The target was ADP-ribose pyrophosphatase from Hyphomicrobiales.

Target sequence: MASSSPTAASSGILQRGDRFLLVLRRNPPSADMYAFPGGRAEAGETPDQTALREFEEETGIRASNPRLFSTYDLKTHAVDGSVASHFLLSVFRVEADIDAVAIAADDAADLGWYTLEEIRRLPTPQSVLECAERVAVDKE

Starting binder sequence: PPELSVEEIFFFFFYYFYDGSGYSGGFDEEEAERLVSEAKSEEELDEVMHRLIARYMKDSGAMARLHRLWREYRARLQ

Co-folded model of the target and the binder:
């Protein structure tokens, strides 16, 4: 019996006032698009640990207090109905000091702080826009 | 959460999960291209791509080739 554990990744949403921190990447073969900082889990990490580690690696900001906000499940099935592959993205809200300064990592083209209205005009995946819209109405 | 589009699946895969490796593979590129070339609309192309992605998602090399095919044939339909 094959393992059905997901290949895991996490991302972090940091909001400062009415703005969200997004990363612009040049991801071959992907188009240049803005998204929440994040990446793949390392062995032994929980999803919240992955979110914090990747957030700091990509932005230079040591975030804290991760709270699971959403998941995106990329599950595929074989012809016989069994799970063939399973990729799981866990999206967390995170916090940081108000005066923390974001600095783009080597694999990021840039960083930016964007309002929801600005995000609507950026090249972003629909799911990033939907998350930002949901966070904007989420009472925290 | 809502079902992801083909574009979003490729984005998430390459942004968050891609490690540059490939699995040993049975990627049949001729079959894949034949299937995508038969699509007559972006909707039909994306339906074919969902099936191909489900089949090959464990193979990063296949996913990269599928992404290139998807972009090429989508451009032909526009």
């Amino acid at each position: 019996m094959a393992s059905s554990s997901p290949t895991a990744a996490s991302s972090g949403i940091l909001q400062r006032g009415d703005r969200f921190l997004l990363v612009l990447r040049r991801n071959p073969p992907s188009a240049d698009m803005y998204a929440f900082p994040g990446g793949r889990a390392e062995a032994g990490e929980t999803p919240d640990q992955t979110a914090l580690r990747e957030f700091e690696e990509e932005t230079g900001i040591r975030a804290s207090n991760p709270r699971l906000f959403s998941t995106y499940d990329l599950k595929t099935h074989a012809v016989d109905g069994s799970v063939a592959s399973h990729f799981l993205l866990s999206v967390f809200r995170v916090e940081a000091d108000i005066d923390a300064v974001a600095i783009a990592a080597d694999d990021a083209a840039d960083l930016g702080w964007y309002t929801l209205e600005e995000i609507r005009r950026l090249p972003t995946p629909q799911s990033v826009l939907e998350c930002a819209e949901r966070v904007a109405v989420d009472k925290e | 959460p809502p079902e992801l589009s083909v574009e979003e699946i490729f984005f998430f895969f390459f942004y968050y999960f891609y490690d540059g490796s490939g699995y040993s593979g049975g990627f049949d590129e001729e079959e894949a291209e034949r299937l995508v070339s038969e699509a007559k609309s972006e909707e039909e192309l994306d339906e074919v791509m969902h099936r191909l992605i489900a089949r090959y998602m464990k193979d990063s090399g296949a996913m990269a080739r599928l992404h290139r095919l998807w972009r090429e044939y989508r451009a032909r339909l526009q």

All structures and changes in binding described here were predicted by computation, and none was measured.

## Variant 1: F12→I

The edit F12→I replaced a ring in the binder's first helix that lay against target residues Y72, L89 and S127. Computed binding went up relative to the starting design, and this variant became the reference, the design on which further edits were made. I12 kept Y72 and L89 and exchanged S127 for the target's L74, while binder F11 gained target V128. A compact, branched side chain probably fitted this hydrophobic patch better.

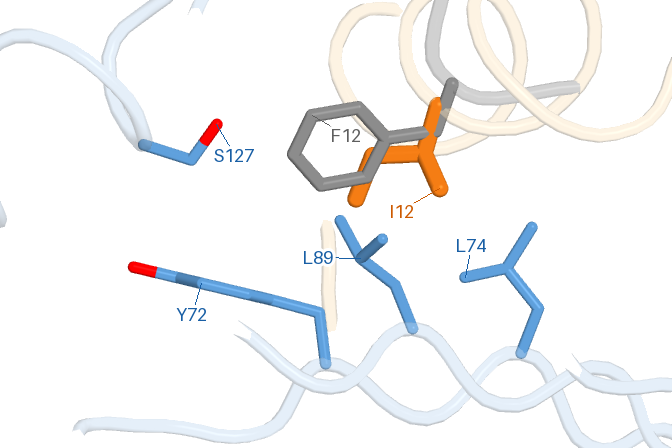
F12→I is shown with the old side chain in gray, the new one in orange, and target residues Y72, L74, L89 and S127 in blue. These views use one predicted model apiece and draw its polar contacts as dashes; a bond that most other predictions lack is treated as absent in the text.

## Variant 2: F13→Q and F17→Y

Binder F13 rested on target F87, and binder F17 lay across target strand residues T7 to A9 and F87 to L89. With F13→Q and F17→Y together, the modelled interface deteriorated, and neither edit was kept. Q13 touched target L74 and F87. Y17 hydrogen-bonded to the target backbone at T7, A9 and L88 but no longer packed against L88 or L89. The new bonds may not have repaid the burial of polar groups, though either edit could have been responsible.

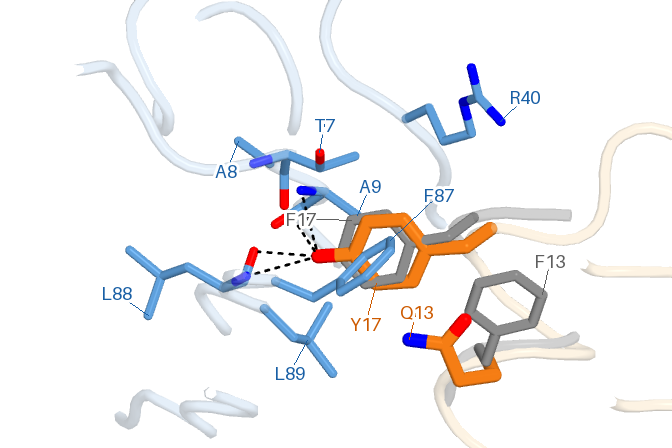
F17→Y and F13→Q are shown with target residues T7 to A9, R40 and F87 to L89.

## Variant 3: I12→R

I12→R put a charge where the binder met target Y72, L74 and L89. Computed binding went down sharply, and I12 stayed. No reliable bound arrangement emerged, plausibly because a long, charged side chain could not be accommodated among these largely nonpolar groups.

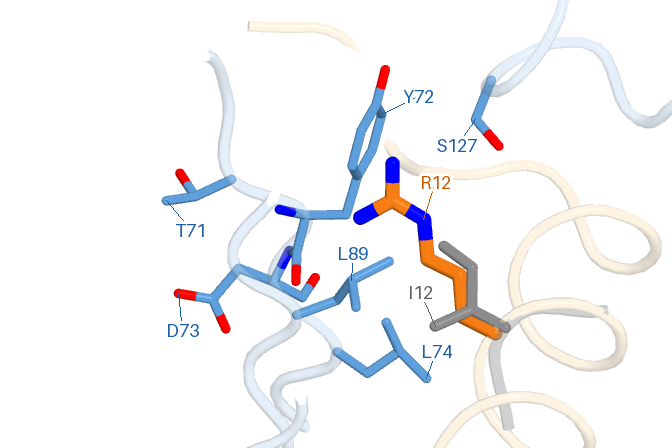
I12→R is laid onto the reference's pose, near target residues Y72, L74, L89 and S127.

## Variant 4: Y16→V and K58→M

Y16→V removed a ring that touched target S11, G38 and L89 and hydrogen-bonded to the backbone of F36. K58→M replaced a binder loop lysine that bonded to the backbone of target A84 and leaned on S85. The modelled interface deteriorated severely, and the pair was dropped. The binder could not be placed with confidence. Valine lacks tyrosine's reach and hydroxyl, a likely cause, but the edits were not separated.

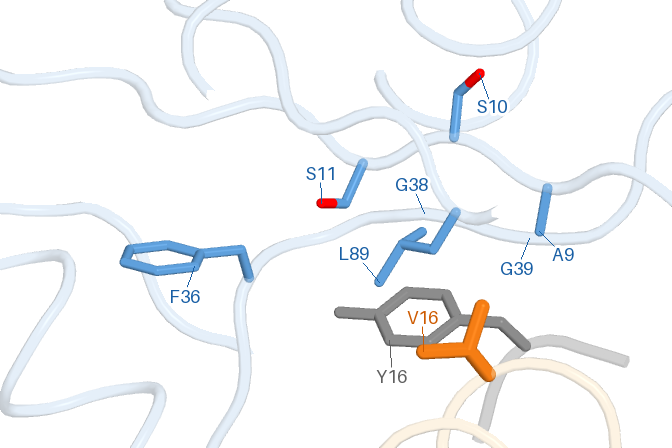
Y16→V is shown with target residues S11, F36, G38 and L89.

## Variant 5: F11→Y and M57→L

This variant combined F11→Y, at a ring touching target A35, P125 and V128, with M57→L, at a loop residue touching target L74, T76 and F87. Computed binding went down, leaving the reference in place. L57 retained methionine's partners and added target S85, whereas Y11 met target M33 and P125 but lost A35 and V128. The contacts pointed toward position 11 without proving it responsible.

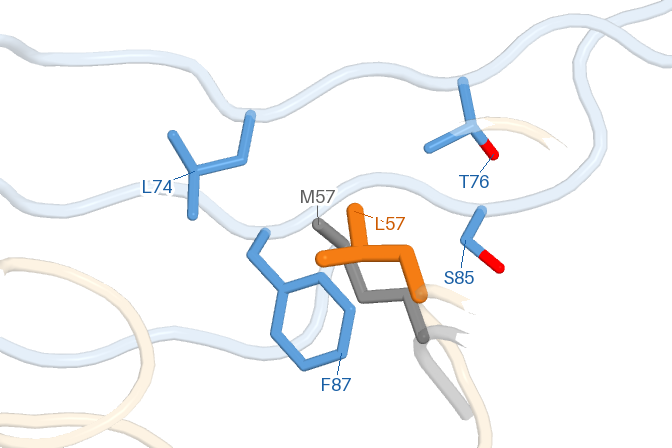
M57→L is shown with target residues L74, T76, S85 and F87.

## Variant 6: F11→Y

F11→Y was next made alone, adding a hydroxyl to the ring beside target A35, P125 and V128. The modelled interface deteriorated, so F11 remained. Y11 touched only target M33, suggesting that the hydroxyl displaced the ring from a nonpolar recess. This edit was thus unfavorable by itself, and the effect of M57→L stayed unknown.

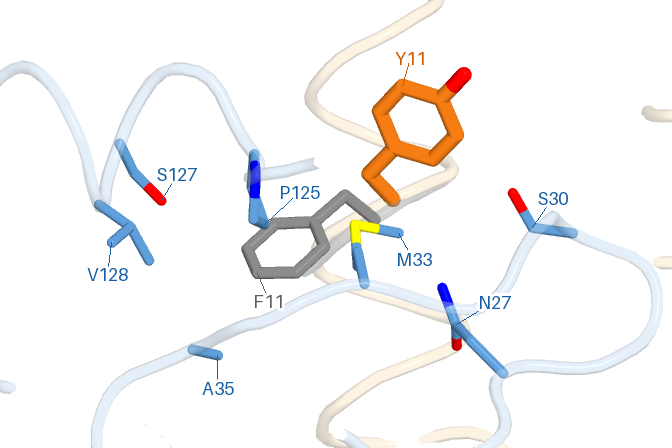
F11→Y is shown with target residues M33, A35, P125 and V128.

## Variant 7: F13→Y and Y15→E

F13→Y altered the ring on target F87. Y15→E replaced a residue that lay against target R25, S30 and A35, with hydrogen bonds to R25 and the backbone of V23. Computed binding went up, and both edits entered the reference. Y13 still rested on F87, and E15 formed a salt bridge with R25 while staying against A35. Charge pairing was an attractive explanation, although Y13 may have contributed.

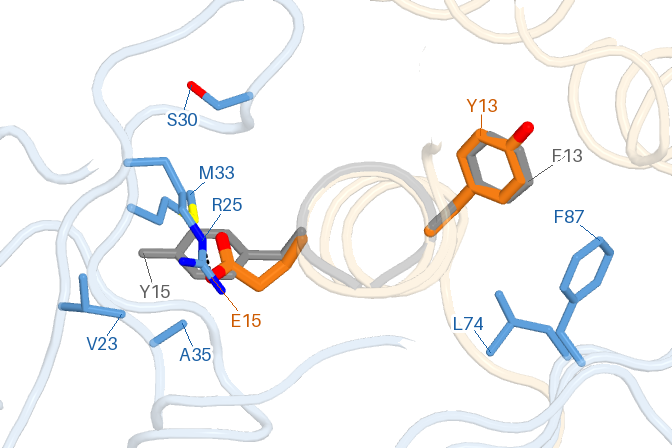
Y15→E and F13→Y are shown with target residues V23, R25, S30, A35 and F87.

## Variant 8: Y16→D

Y16→D put a short acid in place of the tyrosine that contacted target S11, G38, L89 and the F36 backbone. Computed binding went down steeply, and the edit was discarded. The prediction gave no trustworthy pose. Aspartate probably left the ring's space unfilled and brought a charge that was costly to bury.

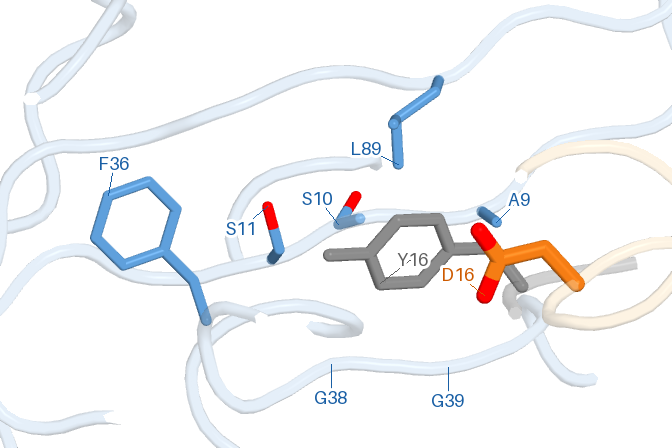
Y16→D is shown with target residues S11, F36, G38 and L89.

## Variant 9: I9→F

I9→F enlarged a binder side chain that touched target L74. Computed binding was essentially unchanged, and the reference kept I9. The ring found only the same L74, so its extra bulk apparently added little. A salt bridge between binder D19 and target R40 disappeared without evident net cost.

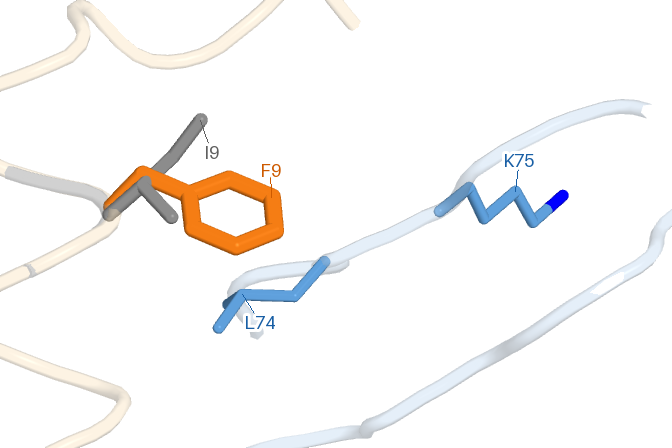
I9→F is shown with target residues L74 and K75.

## Variant 10: Y13→N

Y13→N exchanged the ring on target F87 for a small amide. The modelled interface deteriorated, and Y13 was retained. N13 made no persistent contact with the target, and binder D19 again lost target R40. Since that loss had been tolerated in variant 9, the missing aromatic packing was the likelier cause.

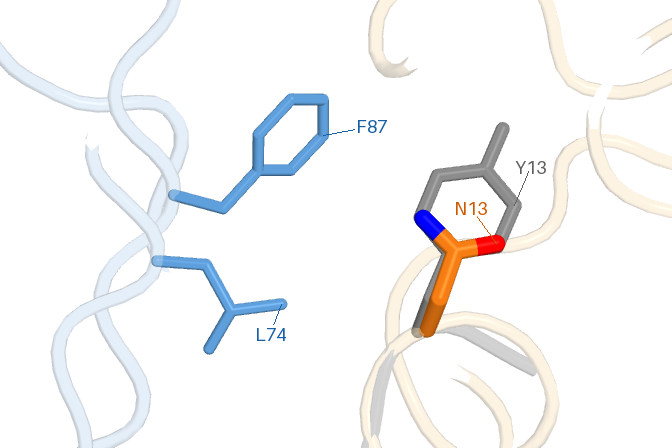
Y13→N is shown with target residues L74 and F87.

## Variant 11: K58→D

K58→D reversed the charge of the binder residue that met target S85 and the A84 backbone. Computed binding held about level, and K58 stayed in the reference. D58 remained against S85 and hydrogen-bonded to it instead of to A84. One polar contact seemed to substitute for another, with the sign of the charge mattering little.

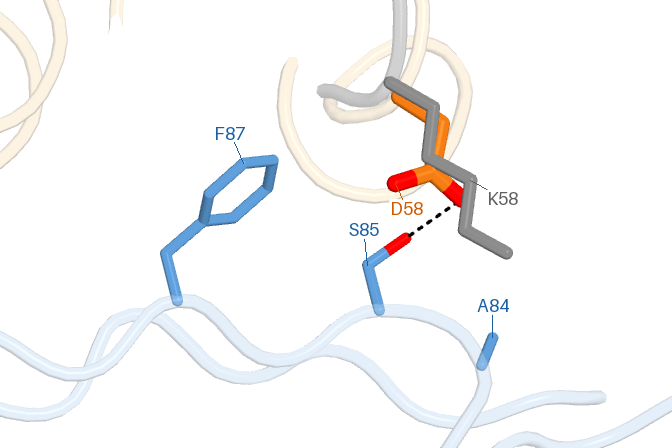
K58→D is shown with target residues A84, S85 and F87.

## Variant 12: E8→F and I53→L

E8→F replaced a glutamate that lay along target P125 to S127, hydrogen-bonding to the backbone of Q126 and S127 and to the S127 side chain. I53→L changed a residue that only grazed target T76. Computed binding went down, and both were set aside. F8 touched target Y72 and S127 without those bonds, while L53 remained marginal. The loss of a carboxylate suited to the start of a target helix probably mattered more, though it was not tested alone.

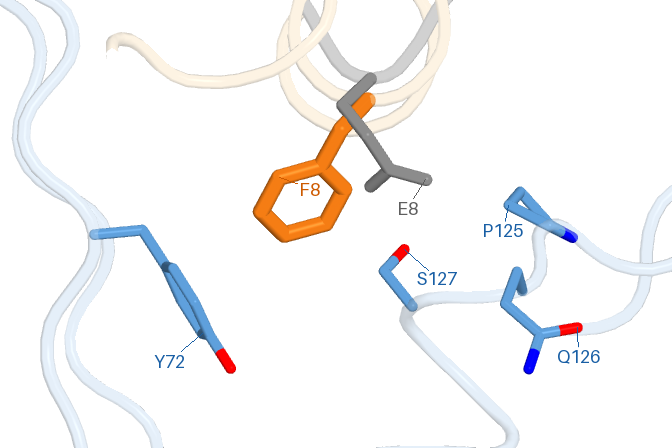
E8→F is shown with target residues Y72, P125, Q126 and S127.

## Variant 13: F11→I

In the reference, binder F11 reached target A31, M33, A35, P125 and V128. With F11→I the modelled interface deteriorated, so the ring stayed. I11 retained only M33 and P125, and binder K58 lost target A84 and S85. Isoleucine appeared too short to fill the recess.

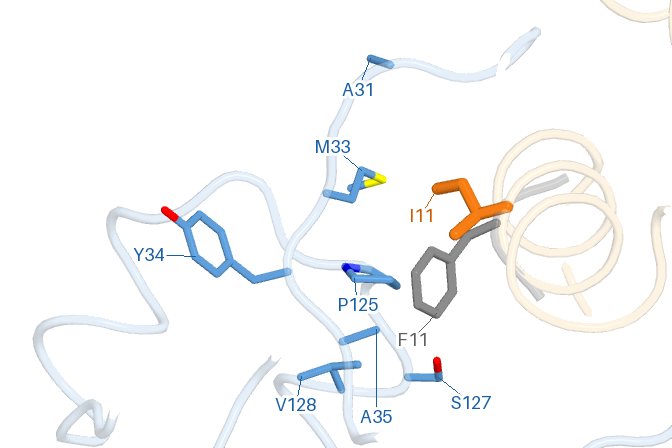
F11→I is shown with target residues A31, M33, A35, P125 and V128.

## Variant 14: F14→I

F14→I replaced a ring that leaned on P29 in a target loop. The modelled interface improved, making this variant the reference. I14 touched both P29 and S30, and target L74 gained binder Y13 while losing binder L4. The branched side chain may have let the helix settle more closely against the loop.

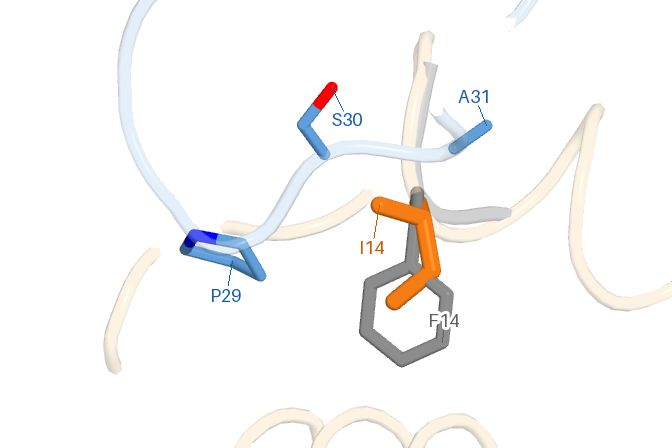
F14→I is shown with target residues P29, S30 and A31.

## Variant 15: Y16→F

Y16→F removed only the hydroxyl that bonded to the backbone of target F36, leaving the ring that touched S11, G38 and L89. Computed binding went down by a large margin, and Y16 was kept. F16 preserved the packing and added target A9, but the hydrogen bond was gone and binder F17 lost target L89. The hydroxyl probably satisfied an enclosed backbone group and helped position the helix.

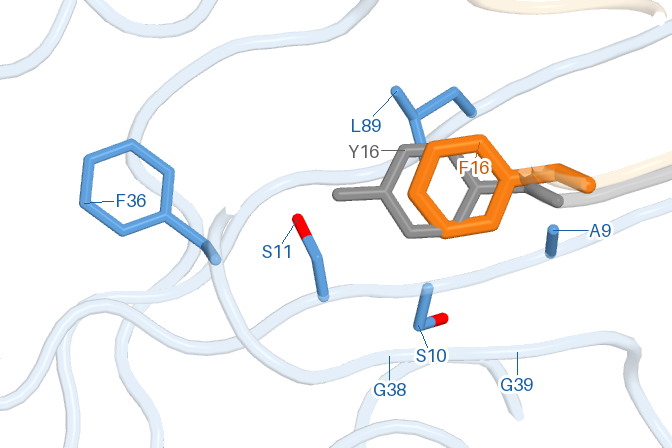
Y16→F is shown with target residues A9, S11, F36, G38 and L89.

## Variant 16: E15→L

E15→L made a nonpolar residue of the glutamate that paired with target R25 and touched A35. The modelled interface deteriorated greatly, and the edit was not adopted. L15 lay against target R25, A35 and P125 with no salt bridge, while binder F11 lost target A35 and V128. Leucine seemed both to forfeit the charge pair and to disturb neighboring packing.

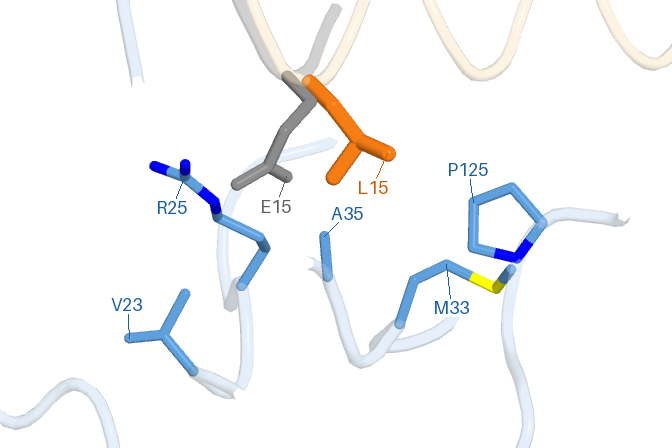
E15→L is shown with target residues R25, A35 and P125.

## Variant 17: M57→R

Binder M57 covered target L74, T76 and F87. After M57→R, computed binding went down, and the reference stood. R57 kept F87 and hydrogen-bonded to target H86 but left L74 and T76, and the adjacent binder K58 lost its contacts. The charged group probably turned away from a surface better served by methionine.

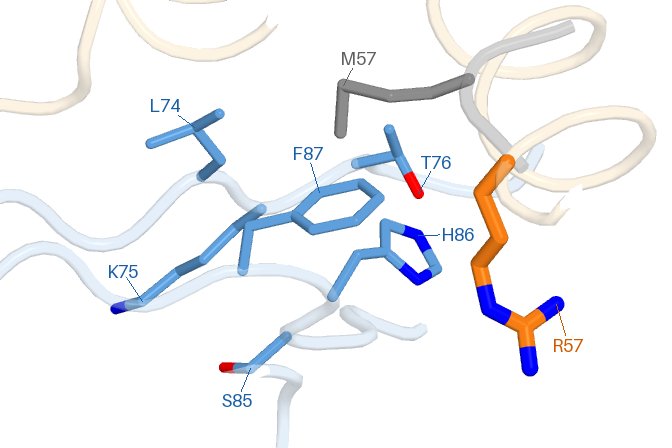
M57→R is shown with target residues L74, T76, H86 and F87.

## Variant 18: E15→Y and Y18→G

E15→Y restored the original residue opposite target R25 and A35, and Y18→G removed a binder loop side chain from target P29. The modelled interface deteriorated, and neither edit was carried forward. Y15 hydrogen-bonded to target R25 and the V23 backbone in place of the salt bridge, while G18 scarcely reached P29. Lost charge pairing, lost packing or a more flexible loop could each have contributed.

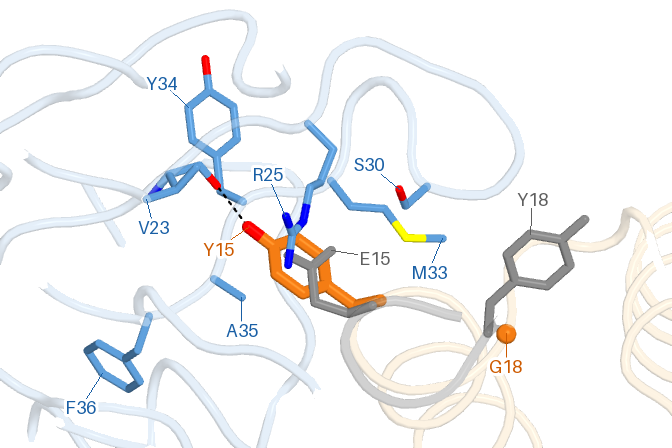
E15→Y and Y18→G are shown with target residues V23, R25, M33 and A35.

## Variant 19: E15→R and A54→V

E15→R reversed the charge facing target R25, and A54→V enlarged a side chain touching target T76. Computed binding went down, and the reference was unchanged. V54 still touched T76. R15 reached the target's E58 with a salt bridge and its G38 backbone with a hydrogen bond, but sat close to the positive R25. Repulsion may have outweighed those gains, although the share due to V54 was unknown.

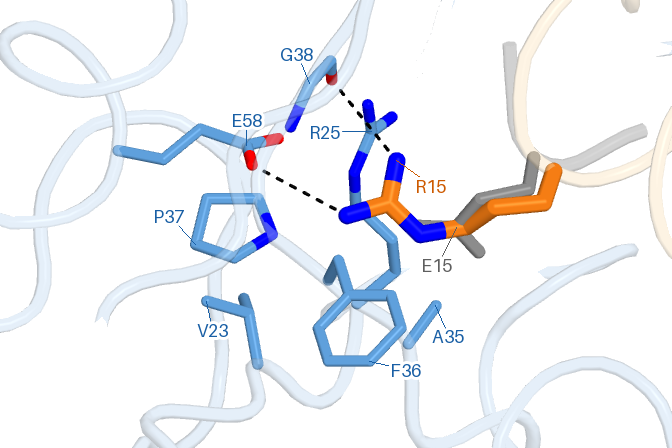
E15→R is shown with target residues R25, A35, G38 and E58.

## The resulting design

Variant 14 was the best design overall. It carried F12→I, F13→Y, F14→I and Y15→E, and its computed binding was far above that of the starting design, with a confidently modelled interface.

Final binder sequence: PPELSVEEIFFIYIEYFYDGSGYSGGFDEEEAERLVSEAKSEEELDEVMHRLIARYMKDSGAMARLHRLWREYRARLQ

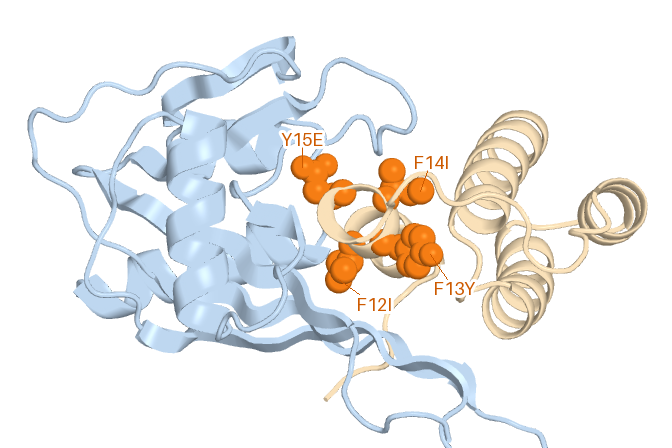
The final complex is shown with the target in pale blue, the binder in pale orange and the side chains changed from the start as orange spheres.

The predictions favored an interface carried by the binder's first helix, with precisely placed polar groups amid nonpolar packing. The clearest preferences were tyrosine at binder position 16, bonded to the target's F36 backbone, and glutamate at 15, paired with target R25. Glutamate at 8, facing target Q126 and S127, and phenylalanine at 17, on the target's strands, were supported only by paired edits.

Elsewhere the favored binder residues were phenylalanine at 11, isoleucine at 12 and 14, an aromatic ring at 13 against target F87, and methionine over arginine at 57. Positions 9 and 58 each tolerated the edit tried there alone. The predictions argued against arginine on the hydrophobic patch around target L74, a hydroxyl or shorter side chain at binder position 11, and above all against arginine at 12, leucine in place of the acid at 15, or loss of the tyrosine hydroxyl at 16.